# Refining a nanobody against a glutathione S-transferase domain-containing protein

The target is a glutathione S-transferase domain-containing protein from Gammaproteobacteria.

Target sequence: MAEDAFRARAYIKEGCPFSFKYLVFMAEAKLLDEVEIVRVRDGTREYEATKQELGRHLGKPASFPAVEVEPSRYLTDSDRVIEHFARRHDLRPDDMPVLSLYKATIFPQLLKHHKEKTARQA

Starting nanobody, numbered sequentially: EVQLVESGGGLVQPGGSLRLSCTTSTSLSSLLLTGWYRQAPGKQRELVASILFDGSTVYADSMKGRFTISRDNARNTVFLEMNNLTTEDTAVYYCNALEFEDGIVLGAYWGQGTQVTVSS

Predicted complex (target, then binder):
Amino acid sequence: MAEDAFRARAYIKEGCPFSFKYLVFMAEAKLLDEVEIVRVRDGTREYEATKQELGRHLGKPASFPAVEVEPSRYLTDSDRVIEHFARRHDLRPDDMPVLSLYKATIFPQLLKHHKEKTARQA
Amino acid sequence: EVQLVESGGGLVQPGGSLRLSCTTSTSLSSLLLTGWYRQAPGKQRELVASILFDGSTVYADSMKGRFTISRDNARNTVFLEMNNLTTEDTAVYYCNALEFEDGIVLGAYWGQGTQVTVSS
Repeated sequence: MAEDAFRARAYIKEGCPFSFKYLVFMAEAKLLDEVEIVRVRDGTREYEATKQELGRHLGKPASFPAVEVEPSRYLTDSDRVIEHFARRHDLRPDDMPVLSLYKATIFPQLLKHHKEKTARQA
Repeated sequence: EVQLVESGGGLVQPGGSLRLSCTTSTSLSSLLLTGWYRQAPGKQRELVASILFDGSTVYADSMKGRFTISRDNARNTVFLEMNNLTTEDTAVYYCNALEFEDGIVLGAYWGQGTQVTVSS
């Protein structure tokens, strides 16, 4: 009968280079429809609540992207999350030219900006 | 969804030139990366050249000096000028665009591809 298989839920921090890396992989792999994207923005009450809830599930301070891959099972670290989906779909991230281009060109620039923003006022 | 329409492929002799065009259904300013990739039979799809959202360009090492990527923002079109072609350049050439908005990637889109054949 109809049964709603669990749909993975990806928590994406806006402007985060690591969240972008994960999304570029999923977009190139045509896997974006397999996950629910939950956007969070730094500086909001929703972000703080989400970060606290994720921290409880992860057993450590939350980082992004964080993906609920199975009910109550969360993965974090963009490369680890990418490998999880890549293995399930028989993909090799190193062979994906769009992801490789992002990592070589845009990612370093976004990472520099990201670090400057987080190092500013605390 | 972004639609990409390629044109300009065909049969050309070694040493010849071709100009490929890719017209996008959205503004080029909403695309993080727009560029050209190619795939020869039995090989993996590889980067040829891309334009980043800030207008800077990137070329695969094997293409430098012979290929030029450019864009016309008013026409939402990206071009690839290919010169001094050899049989090693025979492949299907694909346009790709990576769409983003408000700090999130919305999708990656490919055109249907245009065949470039370099043969005497």

Every structure and binding outcome here is a computed prediction, not a measurement.

## The flanks of CDR3

The first variant is p.Tyr109Lys, at a CDR3 tyrosine with no consistent target contact. The modelled interface after this replacement is plausibly far less stable, so the starting design remains the parent. No reliable pose emerges. Contacts do not explain the loss, though the aromatic ring may support the loop's shape.

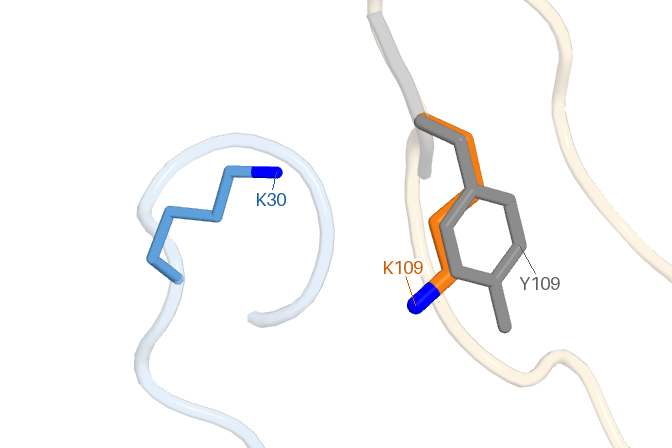
The p.Tyr109Lys variant laid onto the parent's pose, with the old side chain gray, the new one orange and target Lys30 blue. Each close-up shows one of several predicted models, with close polar atoms joined by dashes; the text goes by what most predictions agree on, which may be fewer bonds.

Next, p.Gly107Ala adds a methyl group to a glycine that grazes target Ala27 and Leu32. Where it is made, predicted affinity slips, and glycine stays. Alanine makes the same faint contacts, so the cost may lie in restricting the backbone.

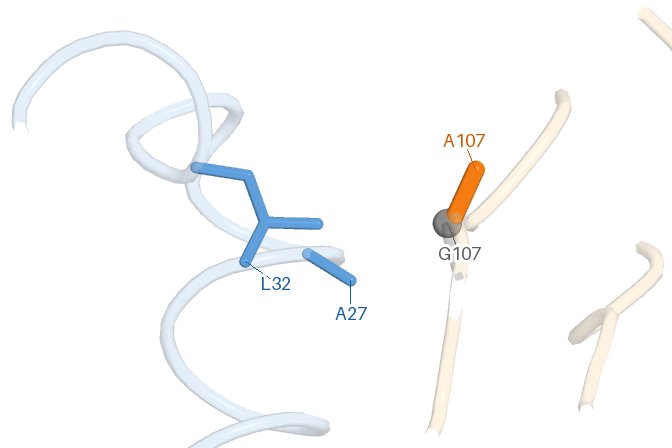
Replacement p.Gly107Ala beside target Ala27 and Leu32.

In p.Val105Ile, the original valine rests against target Phe20 and Leu23. With this replacement, predicted binding improves, and the variant becomes the parent. Isoleucine keeps both contacts and reaches target Val24, its extra carbon probably filling more of this hydrophobic helix face.

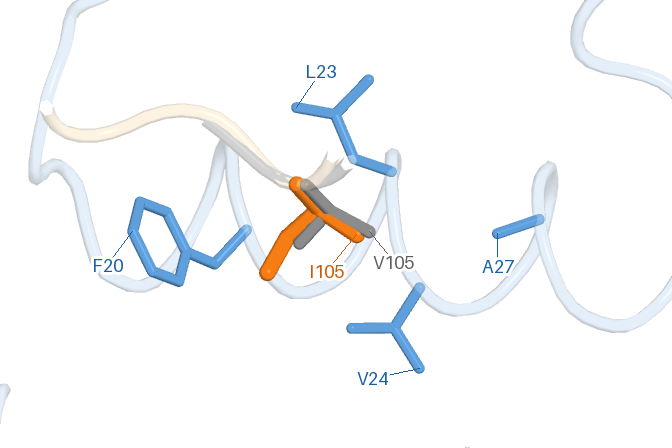
Replacement p.Val105Ile with target Phe20, Leu23, Val24 and Ala27.

At the base of CDR3, p.Asn96Leu changes an asparagine that only brushes target Val98. Carrying it, the binder is expected to attach with about equal firmness, and the parent is kept. Leucine sits more closely against Val98, but apparently brings no net benefit.

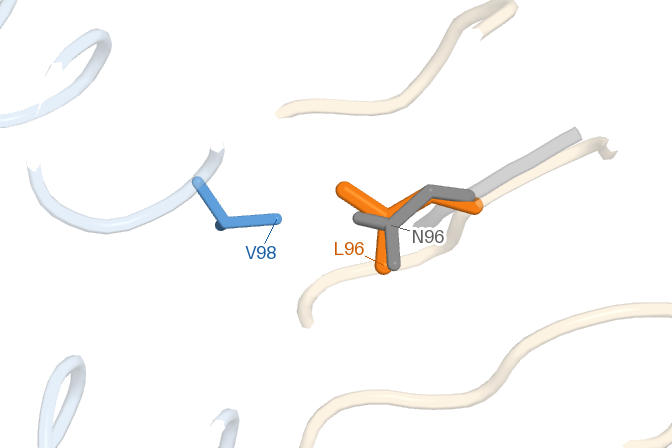
Replacement p.Asn96Leu beside target Val98.

## CDR1 and CDR3 along the target helices

The p.Leu32Thr variant alters a CDR1 leucine lying against target Tyr102 and Ile106. Against the parent, it loses heavily on predicted affinity and is dropped. The binder can no longer be placed with confidence. Threonine is probably too short and polar to cover this hydrophobic patch.

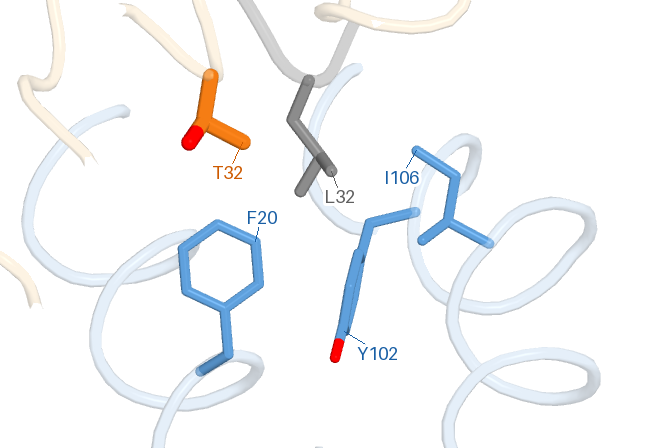
Replacement p.Leu32Thr with target Phe20, Tyr102 and Ile106.

Back in CDR3, p.Ala108Val enlarges an alanine that contacts target Ala27. Its predicted effect on binding is to strengthen it, and valine joins Ile105 in the parent. The branched side chain keeps Ala27 and adds target Glu28 and Val98, likely filling a gap between two helical segments.

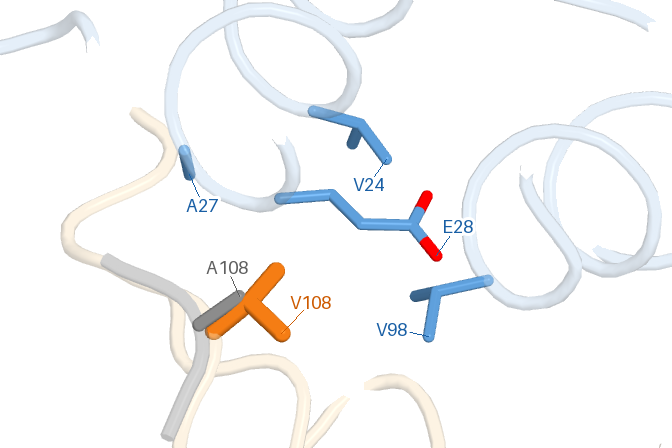
Replacement p.Ala108Val among target Val24, Ala27, Glu28 and Val98.

In CDR1, p.Leu33Arg exchanges a leucine nestled against target Leu101 and Ile106. The modelled interface afterwards is plausibly much less stable, so leucine stays. The binder adopts a different pose, in which arginine hydrogen-bonds to the backbone of target Ala119 and Ala122 and leans on the latter. The original hydrophobic site probably cannot accommodate a charge, and new hydrogen bonds need not mean a better interface.

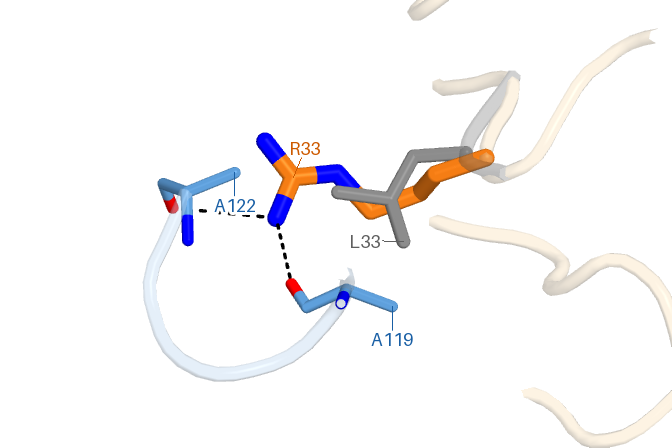
Replacement p.Leu33Arg near target Ala119 and Ala122, with the parent laid onto the new pose.

The p.Val108Tyr variant revisits the valine touching target Ala27, Glu28 and Val98. Where this replacement is made, computed affinity falls steeply, and valine is retained. No trustworthy pose is found. Taken together, alanine, valine and tyrosine suggest a space with room for a small branched group but not an aromatic ring.

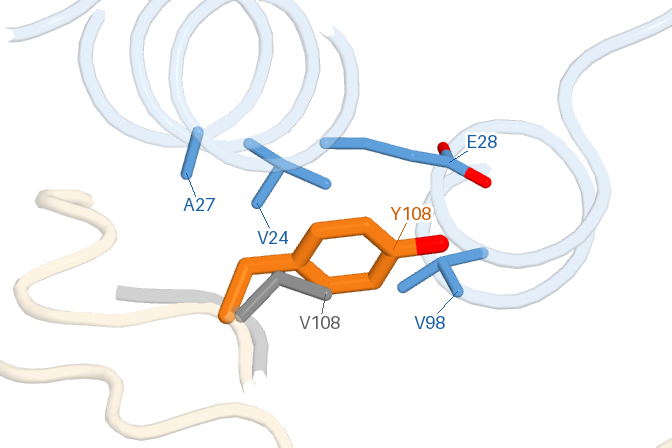
The p.Val108Tyr variant laid onto the parent's pose, with target Val24, Ala27, Glu28 and Val98.

## The middle of CDR3

Replacement p.Ile104Val shortens a side chain that meets target Ile12, Leu23 and Arg39. With it, predicted binding holds roughly steady, and the parent is unchanged. Valine keeps only Arg39, while binder Tyr37 loses contact with target Val98. The lost contacts therefore seem to contribute little.

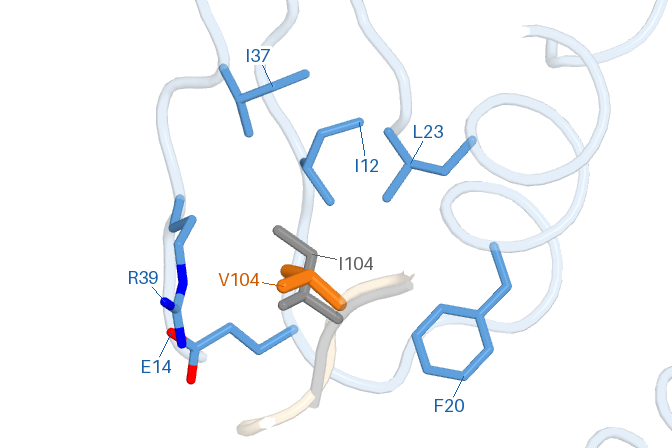
Replacement p.Ile104Val amid target residues including Ile12, Leu23 and Arg39.

The same isoleucine, with the same partners, changes in p.Ile104Pro. Carrying proline, the binder is expected to attach far less firmly, and the variant is set aside. The pose shifts, leaving proline just skimming target Arg39. The backbone hydrogen bonds from binder Asp102 to target Arg39 and from binder Gly103 to target Gly15 disappear, as does the contact of binder Ile105 with target Phe20.

Binder Phe53 now meets target Gln109, and binder Leu98 meets target Phe20 and Tyr102, without making up the difference. Since valine is tolerated, the likely cause is proline's ring distorting the loop backbone.

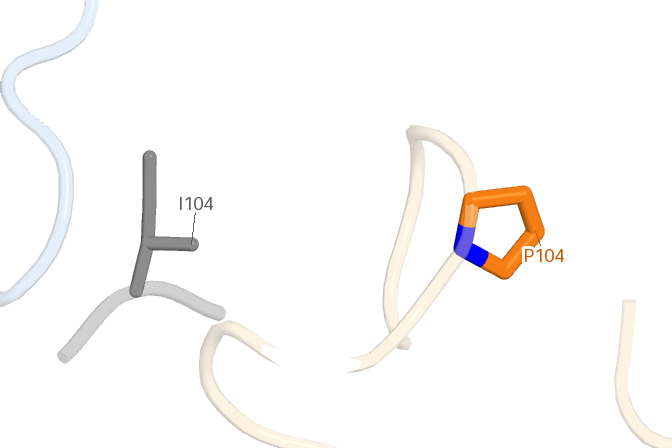
Replacement p.Ile104Pro, with the parent laid onto the new pose.

In p.Gly103Met/p.Leu106Phe, the original glycine shares a backbone hydrogen bond with target Gly15, and the leucine lightly touches target Leu32. Against the parent, this variant loses on predicted affinity, and neither replacement is kept. Methionine contacts target Glu14, Gly15 and Phe20, and phenylalanine contacts target Leu23 and Val24, but the hydrogen bonds at binder positions 102 and 103 are gone. Added bulk may unseat the loop, although neither replacement can be blamed alone.

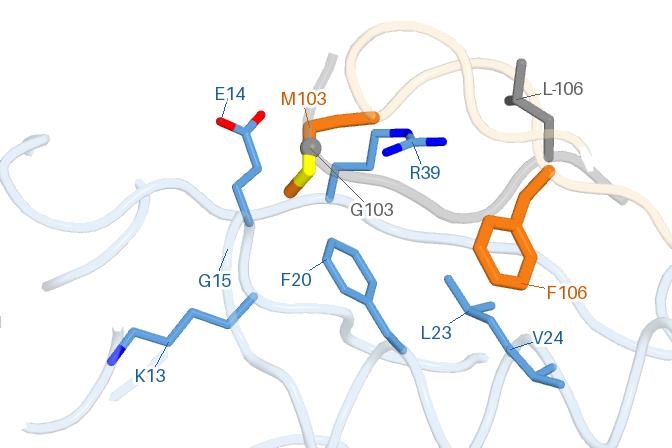
Replacements p.Gly103Met/p.Leu106Phe with target residues including Glu14, Gly15, Phe20, Leu23, Val24 and Arg39.

## Across the CDR loops

In CDR1, p.Thr34Met lengthens a threonine that has no regular partner on the target. Its predicted effect is to leave binding about as it is, so threonine remains. Methionine finds no lasting contact either, which probably explains the tie.

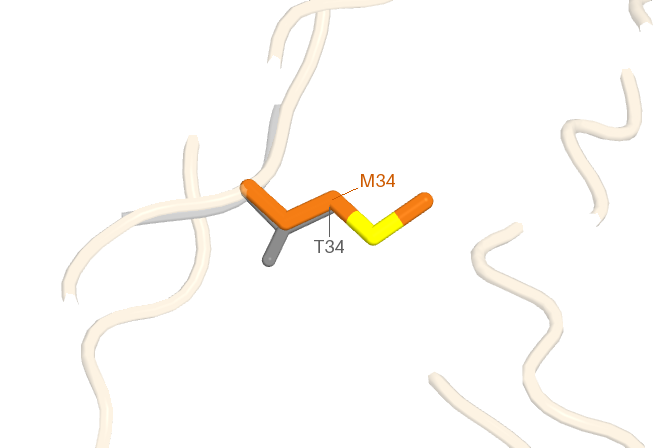
Replacement p.Thr34Met, with no target residue near enough to draw.

In CDR3, p.Ile104Leu moves the branch point of the side chain touching target Ile12, Leu23 and Arg39. The modelled interface is plausibly as stable as before, and isoleucine stays. Like valine, leucine keeps only Arg39, and binder Tyr37 parts from target Val98. The bond between binder Gly103 and target Gly15 also goes, suggesting that it is not essential by itself.

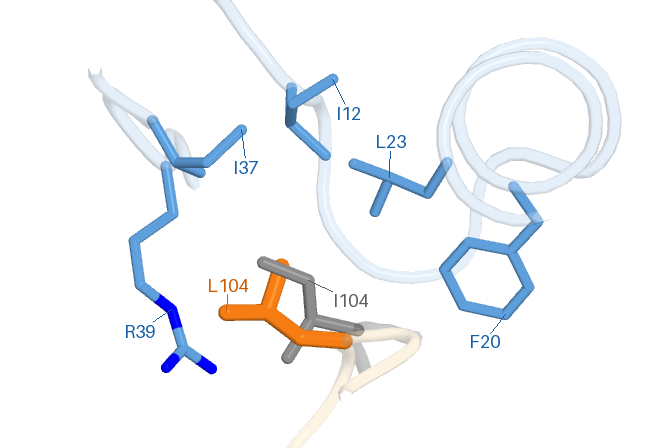
Replacement p.Ile104Leu with target Ile12, Phe20, Leu23, Ile37 and Arg39.

The p.Gly103Ser variant gives a small side chain to the glycine bonded to target Gly15. Here predicted affinity is essentially preserved, and the parent stands. Serine retains the backbone hydrogen bond and adds contact with target Glu14, so a small residue appears to fit without offering an advantage.

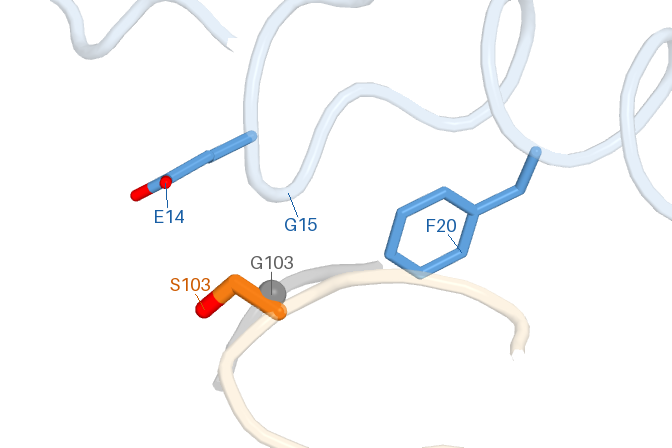
Replacement p.Gly103Ser beside target Glu14, Gly15 and Phe20.

The p.Phe53Ile/p.Glu101Gly variant changes a CDR2 phenylalanine resting on target Ile106 and a CDR3 glutamate that scarcely reaches target Arg39. With this pair, predicted binding improves, and both are carried forward. Neither new residue contacts the target consistently, but binder Ile104 gains target Glu14. Glycine might let CDR3 settle, or losing the ring might ease crowding. The contacts give no clear explanation, and neither replacement is tested alone.

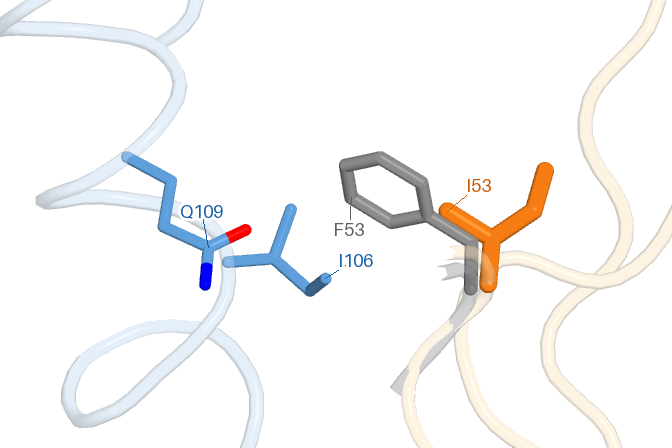
Replacement p.Phe53Ile with target Ile106 and Gln109.

## The whole interface

The best design carries p.Phe53Ile/p.Glu101Gly/p.Val105Ile/p.Ala108Val. Its interface is modelled with confidence, and it is predicted to bind far better than the starting nanobody.

Final sequence: EVQLVESGGGLVQPGGSLRLSCTTSTSLSSLLLTGWYRQAPGKQRELVASILIDGSTVYADSMKGRFTISRDNARNTVFLEMNNLTTEDTAVYYCNALEFGDGIILGVYWGQGTQVTVSS

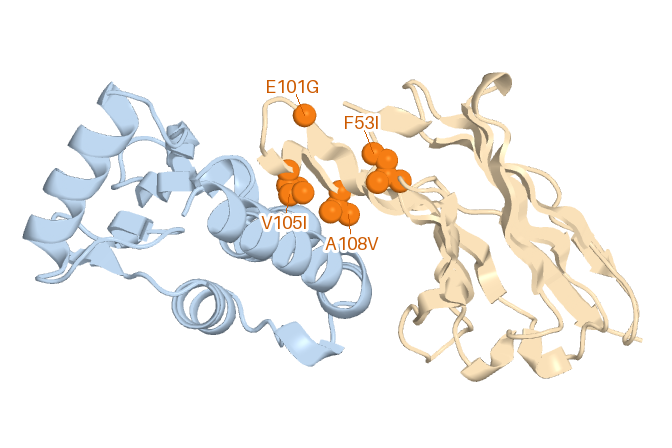
The final complex, with the target pale blue, the binder pale orange and side chains that differ from the start as orange spheres.

The predictions favor a largely hydrophobic binding surface. Binder Leu32, Leu33, Leu52 and Val58, with framework Tyr37, Leu47 and Trp110, cover the helical target stretch from Pro97 to Ile106. Binder Leu98, Phe100 and Ile105 cover target Phe20, Leu23 and Val24, with isoleucine preferred over valine at 105. Binder position 108 suits a compact branched side chain such as valine.

In the middle of CDR3, the models accept isoleucine, valine or leucine at 104 and glycine or serine at 103, near the backbone hydrogen bonds to target Gly15 and Arg39. They favor keeping binder Gly107 and Tyr109 despite their scant contact, and taking Ile53 and Gly101 together. They disfavor polar or charged replacements for the CDR1 leucines, proline at 104, a large ring at 108, and added bulk at 103 and 106 in combination.